Client: The target is an SH3 ligand-binding protein from an Acidobacteriota bacterium, or possibly one domain of it.

Its sequence is: MQTPHRKVRIKLEHRIEYPDPIRVEAGERVNVGREDADSPGWKWCKAADGREGWVPVELLSGEGAEATVLQDYSARELEVRPGEEVIVEEARHDWLLVRNGEGKRGWIPAWNTEPL

The starting binder is a nanobody: QVQLVESGGGSVQAGGSLRLSCAASGYGLEYFIFGWFRQAPGKEREGVAALSAKSGSPYYADSVKGRFTVSLDNAKNTVYLQMNSLKPEDTALYYCAARVYSRGFSLRASRYSYWGQGTQVTVSA

Computed backbone of the complex, before any changes:
């Protein structure tokens, strides 16, 4: 453990739609889709195994319809309810990779949270 | 945490217009996507339109594109659905729904966490 992790409180519920979204390793090729106007920094990608999900643009090699993924990445999201406290492990483009008290990890929107 | 109350439903002849209103209250409304859904008897609930409170960007189902307009009045925290050129097949119970902004628009009902009670729209031939 090299960096202290900050803790945040959930103020807005987050629910997920995809229970098994894209998971890729560094060096994998993916098809790169559209970016949503409200989600700058994220592109919808499809892996060779058919799984799809949002991938941070900085993890994709350049621009185009196909890209090489530059590091291991999982698009898994975490369902959270108001009042929960979670540990922030990573932040990208207004989303937080968090870990809850049960040890489960996943992405949630940063605006669903408030500092402790 | 978010409460939604629809109004403006009613009966109208084919070719007519109605404007639905959805009064929203709660915390963090500027971080929400608001959606309009409808359900006809014996059918699944379907998405009609959605609007990002953050950017004002709208999204429409193909069946209503060019006829319906979704808009937001930030001062009143009210989402509108202007329905023009109404057809009998637009007859349904119309729901306002909200979800916290997430990556990508969706007209899938399962992605919306907060729902209003619904307002009936009836379009006669």
């Amino acid at each position: 453990m090299q960096t202290p992790h900050r803790k945040v409180r959930i103020k807005l519920e987050h629910r997920i739609e995809y229970p098994d979204p894209i998971r890729v390793e560094a060096g994998e090729r993916v098809n790169v889709g559209r970016e949503d106007a409200d989600s700058p920094g994220w592109k919808w990608c499809k892996a060779a195994d058919g799984r799809e999900g949002w991938v941070p643009v900085e993890l994709l090699s350049g621009e185009g319809a196909e890209a090489t993924v530059l590091q291991d990445y999982s698009a898994r999201e975490l369902e959270v309810r108001p009042g929960e406290e979670v540990i922030v492990e990573e932040a990208r483009h207004d989303w937080l990779l968090v870990r809850n008290g049960e040890g489960k990890r996943g992405w949630i929107p940063a605006w669903n949270t408030e500092p402790l | 945490q978010v409460q939604l109350v629809e109004s403006g439903g009613g009966s109208v002849q084919a070719g007519g217009s109605l404007r639905l209103s959805c009064a929203a209250s709660g915390y963090g409304l500027e971080y929400f996507i608001f959606g309009w859904f409808r359900q006809a008897p014996g059918k699944e609930r379907e998405g009609v339109a959605a609007l990002s409170a953050k950017s004002g960007s709208p999204y429409y189902a193909d069946s209503v594109k060019g006829r319906f307009t979704v808009s937001l009045d930030n001062a009143k925290n009210t989402v509108y659905l202007q329905m023009n050129s109404l057809k009998p097949e637009d007859t349904a119970l119309y729901y306002c729904a909200a979800r916290v902004y997430s990556r990508g628009f969706s007209l899938r009902a399962s992605r919306y966490s907060y729902w209003g009670q619904g307002t009936q729209v009836t379009v006669s031939a």

What is the site like?

Consultant: It combines acidic loops, including target E17, D36, D38 and E77, with aromatic residues such as Y18, W54, W95 and W111, and a few basic ones, including R15 and R34. The starting nanobody has no reliable placement on it. Every structure and outcome we discuss is a model's prediction, plausible but unconfirmed by measurement.

Client: What does R111N+Y114L do in the binder's CDR3?

Consultant: It scores level with the start, which remains our working design, the one to beat. A positive charge and an aromatic ring are removed, but neither version docks clearly enough to assign contacts.

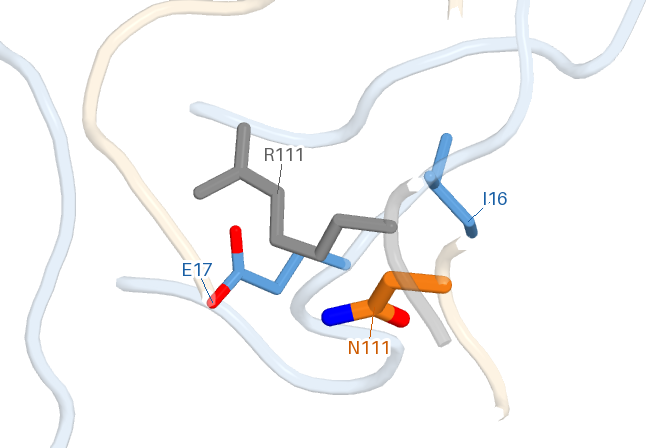
Binder R111N near target I16 and E17, with the old side chain gray, the new one orange and target residues blue. Here and below, any dashes link polar atoms that lie close in one sampled model; the description keeps to bonds found in a majority of the models.

Client: And R103G+Y114N, in the same loop?

Consultant: The calculation disfavors it. Losing two large side chains may cost useful surface or loosen the loop, but the placement is too uncertain to tell.

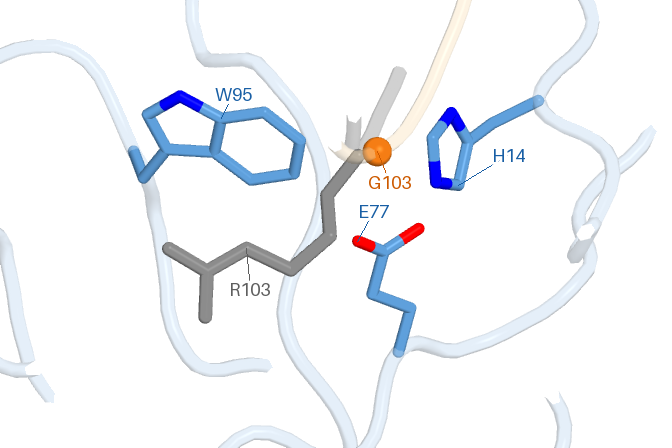
R103G near target H14, E77 and W95, with the old binder overlaid on the new pose.

Client: What about S55A+Y101F, spanning CDR2 and CDR3?

Consultant: It is roughly a tie, so the start stays. Each replacement removes a hydroxyl, and the mutant does settle into a pose, with both new side chains against target D38 and binder F101 also against target W111. Those contacts bring no clear advantage.

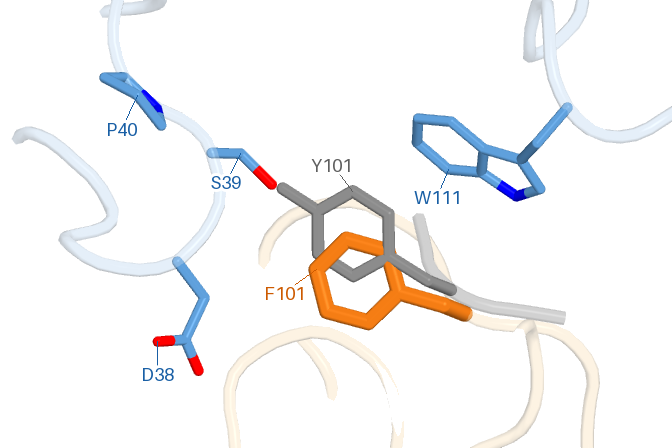
Y101F beside target D38, S39, P40 and W111.

Client: How does Y101D+G104Y fare in CDR3?

Consultant: It scores below the working design. An acid replaces one ring while another ring replaces a flexible glycine. Added negative charge might suit this acidic site poorly, though there is no dependable pose to confirm that.

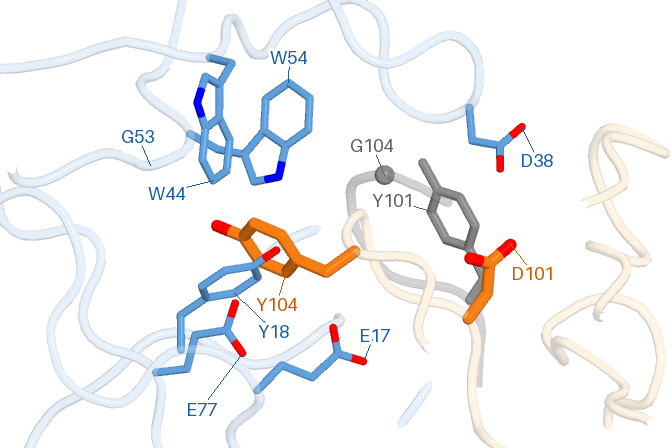
Y101D+G104Y among target residues including E17, Y18, D38 and W54.

Client: Suppose that tyrosine comes in R103E+G104Y instead?

Consultant: This mutant is disfavored too, and its placement is unresolved. Reversing the charge at binder position 103 could repel the target's acids, but the two replacements cannot be judged separately.

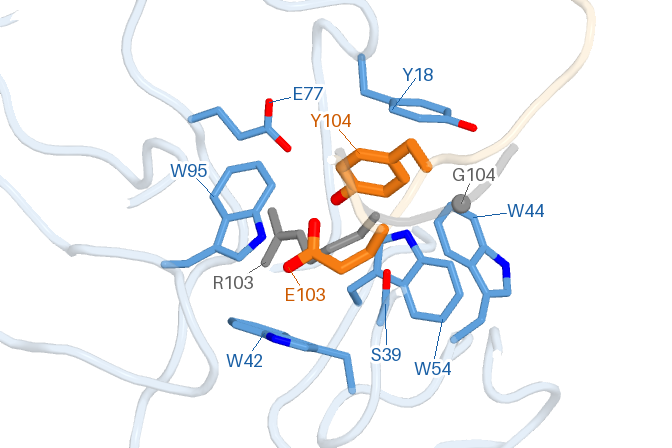
R103E+G104Y with target Y18, W54, E77 and W95.

Client: What happens with Y101H+R103F?

Consultant: The calculation is indifferent, and neither is kept. CDR3 retains a ring at 101 and trades a charge for a ring at 103, with no trustworthy contacts to interpret.

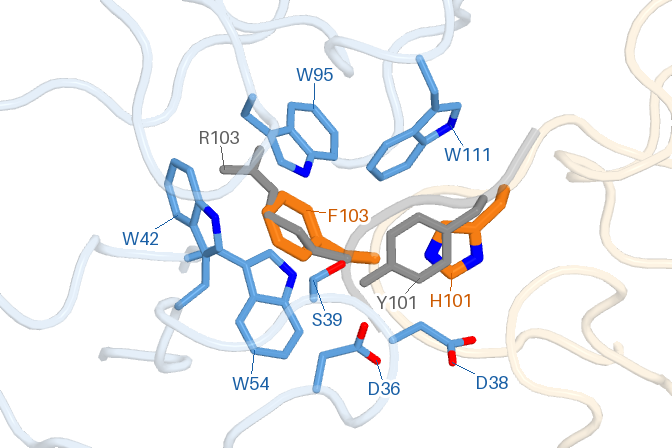
Y101H+R103F near target D38, W54, W95 and W111.

Client: And S102K+R108I?

Consultant: It makes no appreciable difference. The pair effectively moves a positive charge along CDR3, and the binder still finds no definite position.

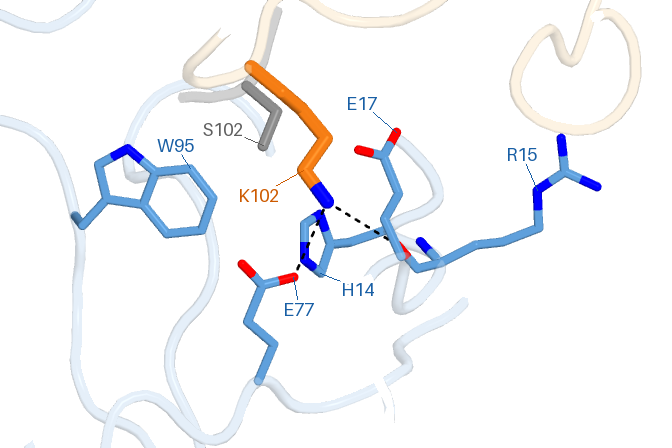
S102K near target R15, E17, E77 and W95.

Client: What comes of V100I+G104A, which adds a little bulk to CDR3?

Consultant: It scores about the same and is set aside. A pose does emerge, in which binder I100 grazes target E13 and binder A104 rests on target E17, but these small nonpolar contacts appear to add little.

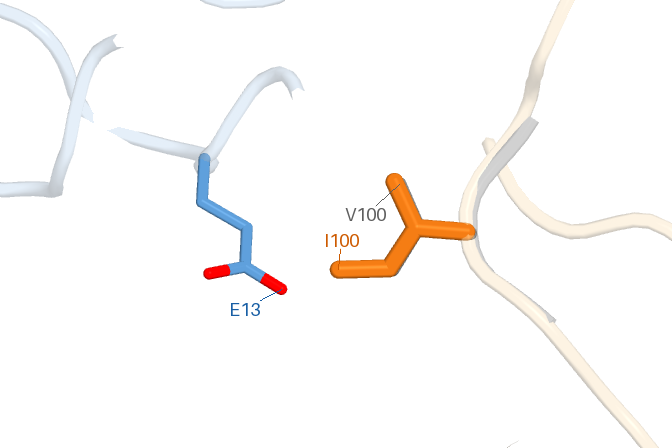
V100I beside target E13, with the old binder overlaid on the new pose.

Client: What about V100N alone?

Consultant: Again the result is essentially unchanged. A polar amide replaces a nonpolar branch and the docking stays uncertain, so no preference at this position is evident.

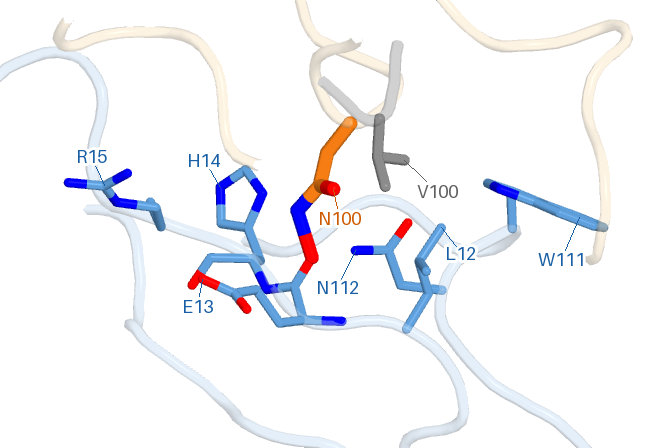
V100N with target L12, E13, R15 and W111.

Client: And S57T, in CDR2?

Consultant: The calculation favors it, and it becomes the working design. The binder now has a defined pose, although its T57 only brushes target A37. Threonine keeps the hydroxyl and adds a methyl branch that may steady the loop; so slight a contact hardly explains the gain.

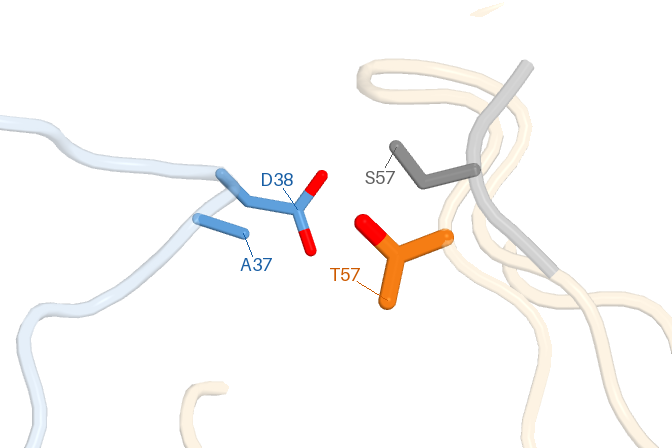
S57T beside target A37 and D38.

Client: On that background, what does K54H+R99D do?

Consultant: It scores far below the working design, and the defined pose is lost. Binder K54, in CDR2, normally hydrogen-bonds to the backbone of target D38 and lies against target W111, while binder R99, in CDR3, forms a salt bridge with target E17. Histidine may lack lysine's reach, and aspartate probably turns an attraction into repulsion. Either could contribute.

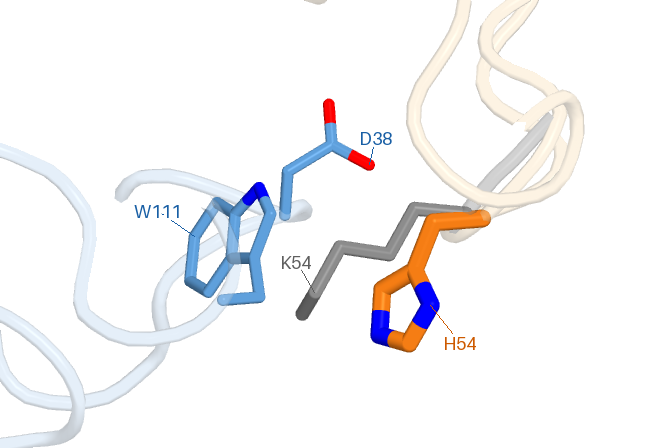
K54H near target D38 and W111, with the mutant overlaid on the earlier design's pose.

Client: How about Y27R+F105Y, in CDR1 and CDR3?

Consultant: It comes out even, so the working design stands. Binder Y27 leans on target K11 and L12, whereas arginine there makes no lasting contact. Neither ring at binder position 105 engages the target steadily. The CDR1 contact therefore looks dispensable.

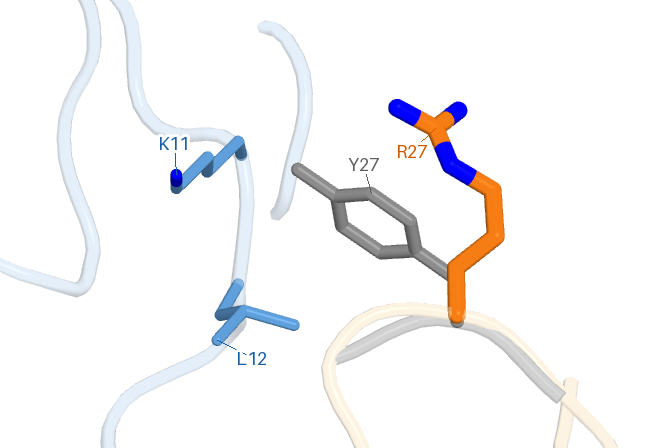
Y27R beside target K11 and L12.

Client: What does S52T+G104Y give?

Consultant: This mutant scores above the working design, and both replacements carry forward. In CDR2, T52 keeps serine's hydrogen bond to target D38 and adds packing against it. Where binder G104 only skims target Y18, tyrosine lies against target E17, Y18, W44 and W54, plausibly covering an aromatic patch that glycine cannot.

Elsewhere, binder Y101 gains contact with target W95, and binder R99 comes close to the like-charged target R15. Binder S55 stops packing against target D38, and binder R111 loses a hydrogen bond to the backbone of target I16. Since G104Y also appears in two disfavored mutants, its value may depend on the residues around it.

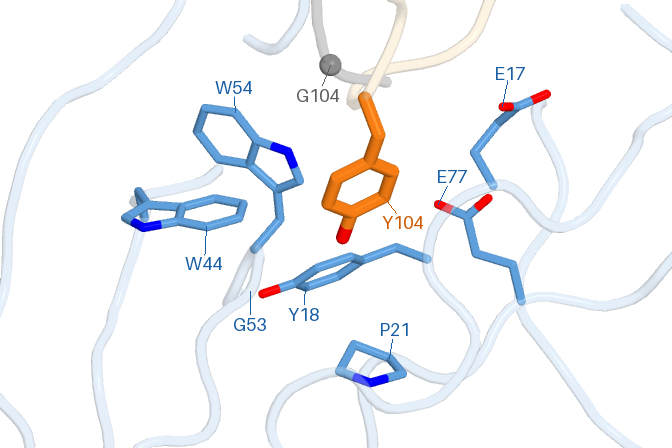
G104Y among target E17, Y18, W44 and W54.

Client: And T52N+Y104I, at those same positions?

Consultant: It is strongly disfavored. No reliable pose remains to support the contacts with target D38 or the aromatic patch. Asparagine may misplace the hydrogen bond, and branched isoleucine may fit badly where a flat ring lies, but their effects are entangled.

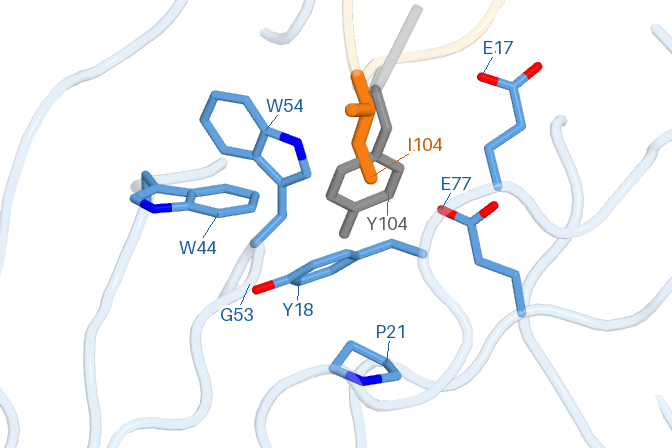
Y104I with target E17, Y18, W44 and W54.

Client: What about Y104R+R111K?

Consultant: That scores below the working design. Binder K111 preserves arginine's salt bridge with target E17 and its backbone hydrogen bond to target R15. Binder R104 still touches target E17 and Y18 and bonds to the E17 backbone, but loses target W44 and W54, while binder Y101 parts from target W95. The lost tryptophan contacts suggest that position 104 is the likelier cause.

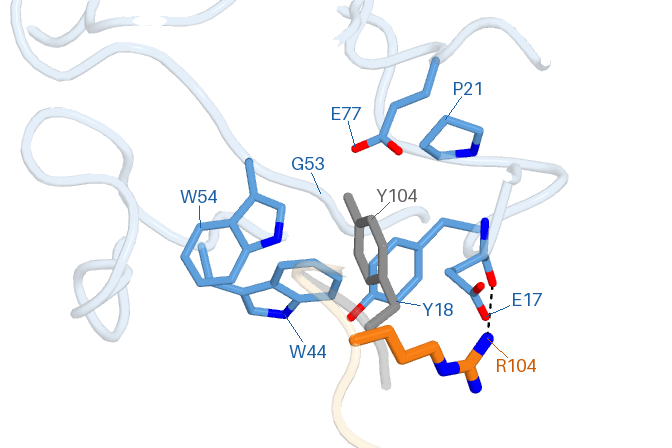
Y104R near target E17, Y18, W44 and W54.

Client: How does K54R+S106R compare?

Consultant: It is favored by the calculation and becomes the working design. In CDR3, S106 has no stable partner, whereas R106 forms salt bridges with target D36 and D38, a natural match for that acidic loop. Binder R54 keeps lysine's contact with target W111 but not with D38.

Binder T57, Y59 and F105 also gain contacts with target D38, D36 and E17, respectively, while binder Y27 and F32 let go of the target's K11–L12 stretch. The new salt bridges are an appealing explanation, though neither replacement is assessed alone.

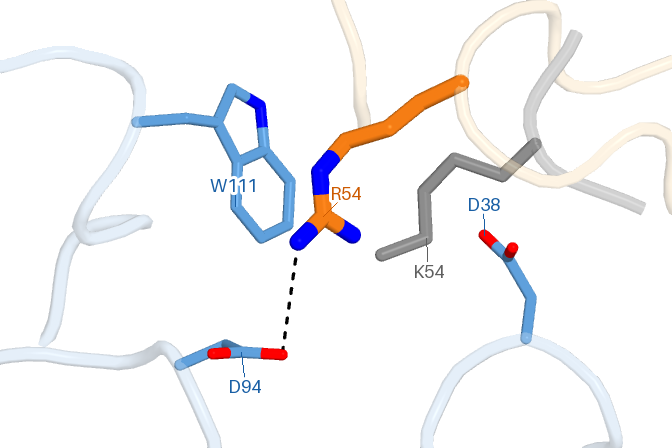
K54R near target D38, D94 and W111.

Client: And S55M+Y104E?

Consultant: The pair scores above the working design and is kept. Binder M55 exchanges serine's hydrogen bond to target D38 for packing. Binder E104 gives up the ring's broad coverage but stays against target Y18, forms a salt bridge with target R34 and accepts a hydrogen bond from target W54. An acid can apparently suit this largely acidic site where it has such partners, although methionine may share the credit.

Binder Y27 also returns to target L12, binder S102 hydrogen-bonds to target E17, and binder R103 trades contact with target W42 for S39.

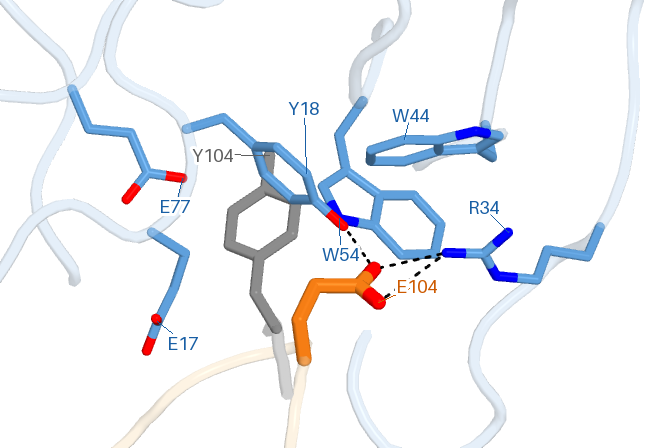
Y104E with target Y18, R34 and W54.

Client: Which design comes out best overall?

Consultant: The one carrying S52T+K54R+S55M+S57T+G104E+S106R. It scores far above the start and has a confidently predicted interface.

Its sequence is: QVQLVESGGGSVQAGGSLRLSCAASGYGLEYFIFGWFRQAPGKEREGVAALTARMGTPYYADSVKGRFTVSLDNAKNTVYLQMNSLKPEDTALYYCAARVYSREFRLRASRYSYWGQGTQVTVSA

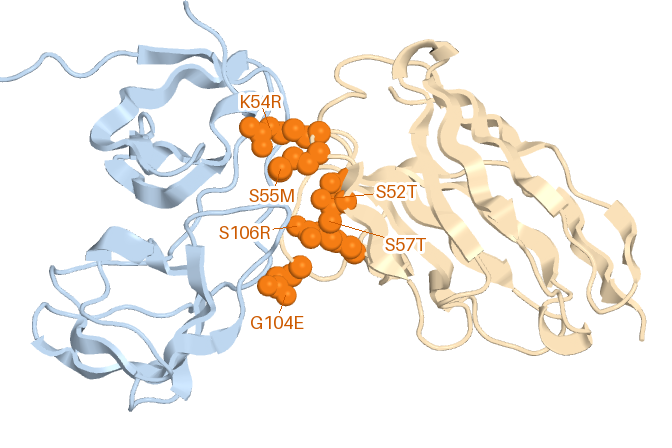
The whole final complex, with the target pale blue, the binder pale orange and side chains that differ from the start as orange spheres.

Client: So what does this target want from a binder?

Consultant: The predictions favor an interface carried by CDR2 and CDR3. Hydroxyl groups surround the target's acidic loop: binder T52, T57 and Y101 hydrogen-bond to target D38, and binder Y59 to target D36. Long side chains add packing, with binder R54 on target W111 and binder M55 on target D38.

They also favor positive charges facing the acids: binder R99 and R111 at target E17, binder R103 at target E77, and binder R106 at target D36. At binder position 104, the favored designs reach target W54, using either tyrosine or a glutamate that also pairs with target R34.

The calculation argues against acids at binder positions 99, 101 and 103, glycine at 103, asparagine at 52, histidine at 54, and isoleucine or arginine at 104. Each of those warnings comes from a double mutant and is tentative, and among the retained replacements only S57T is shown to be favored by itself.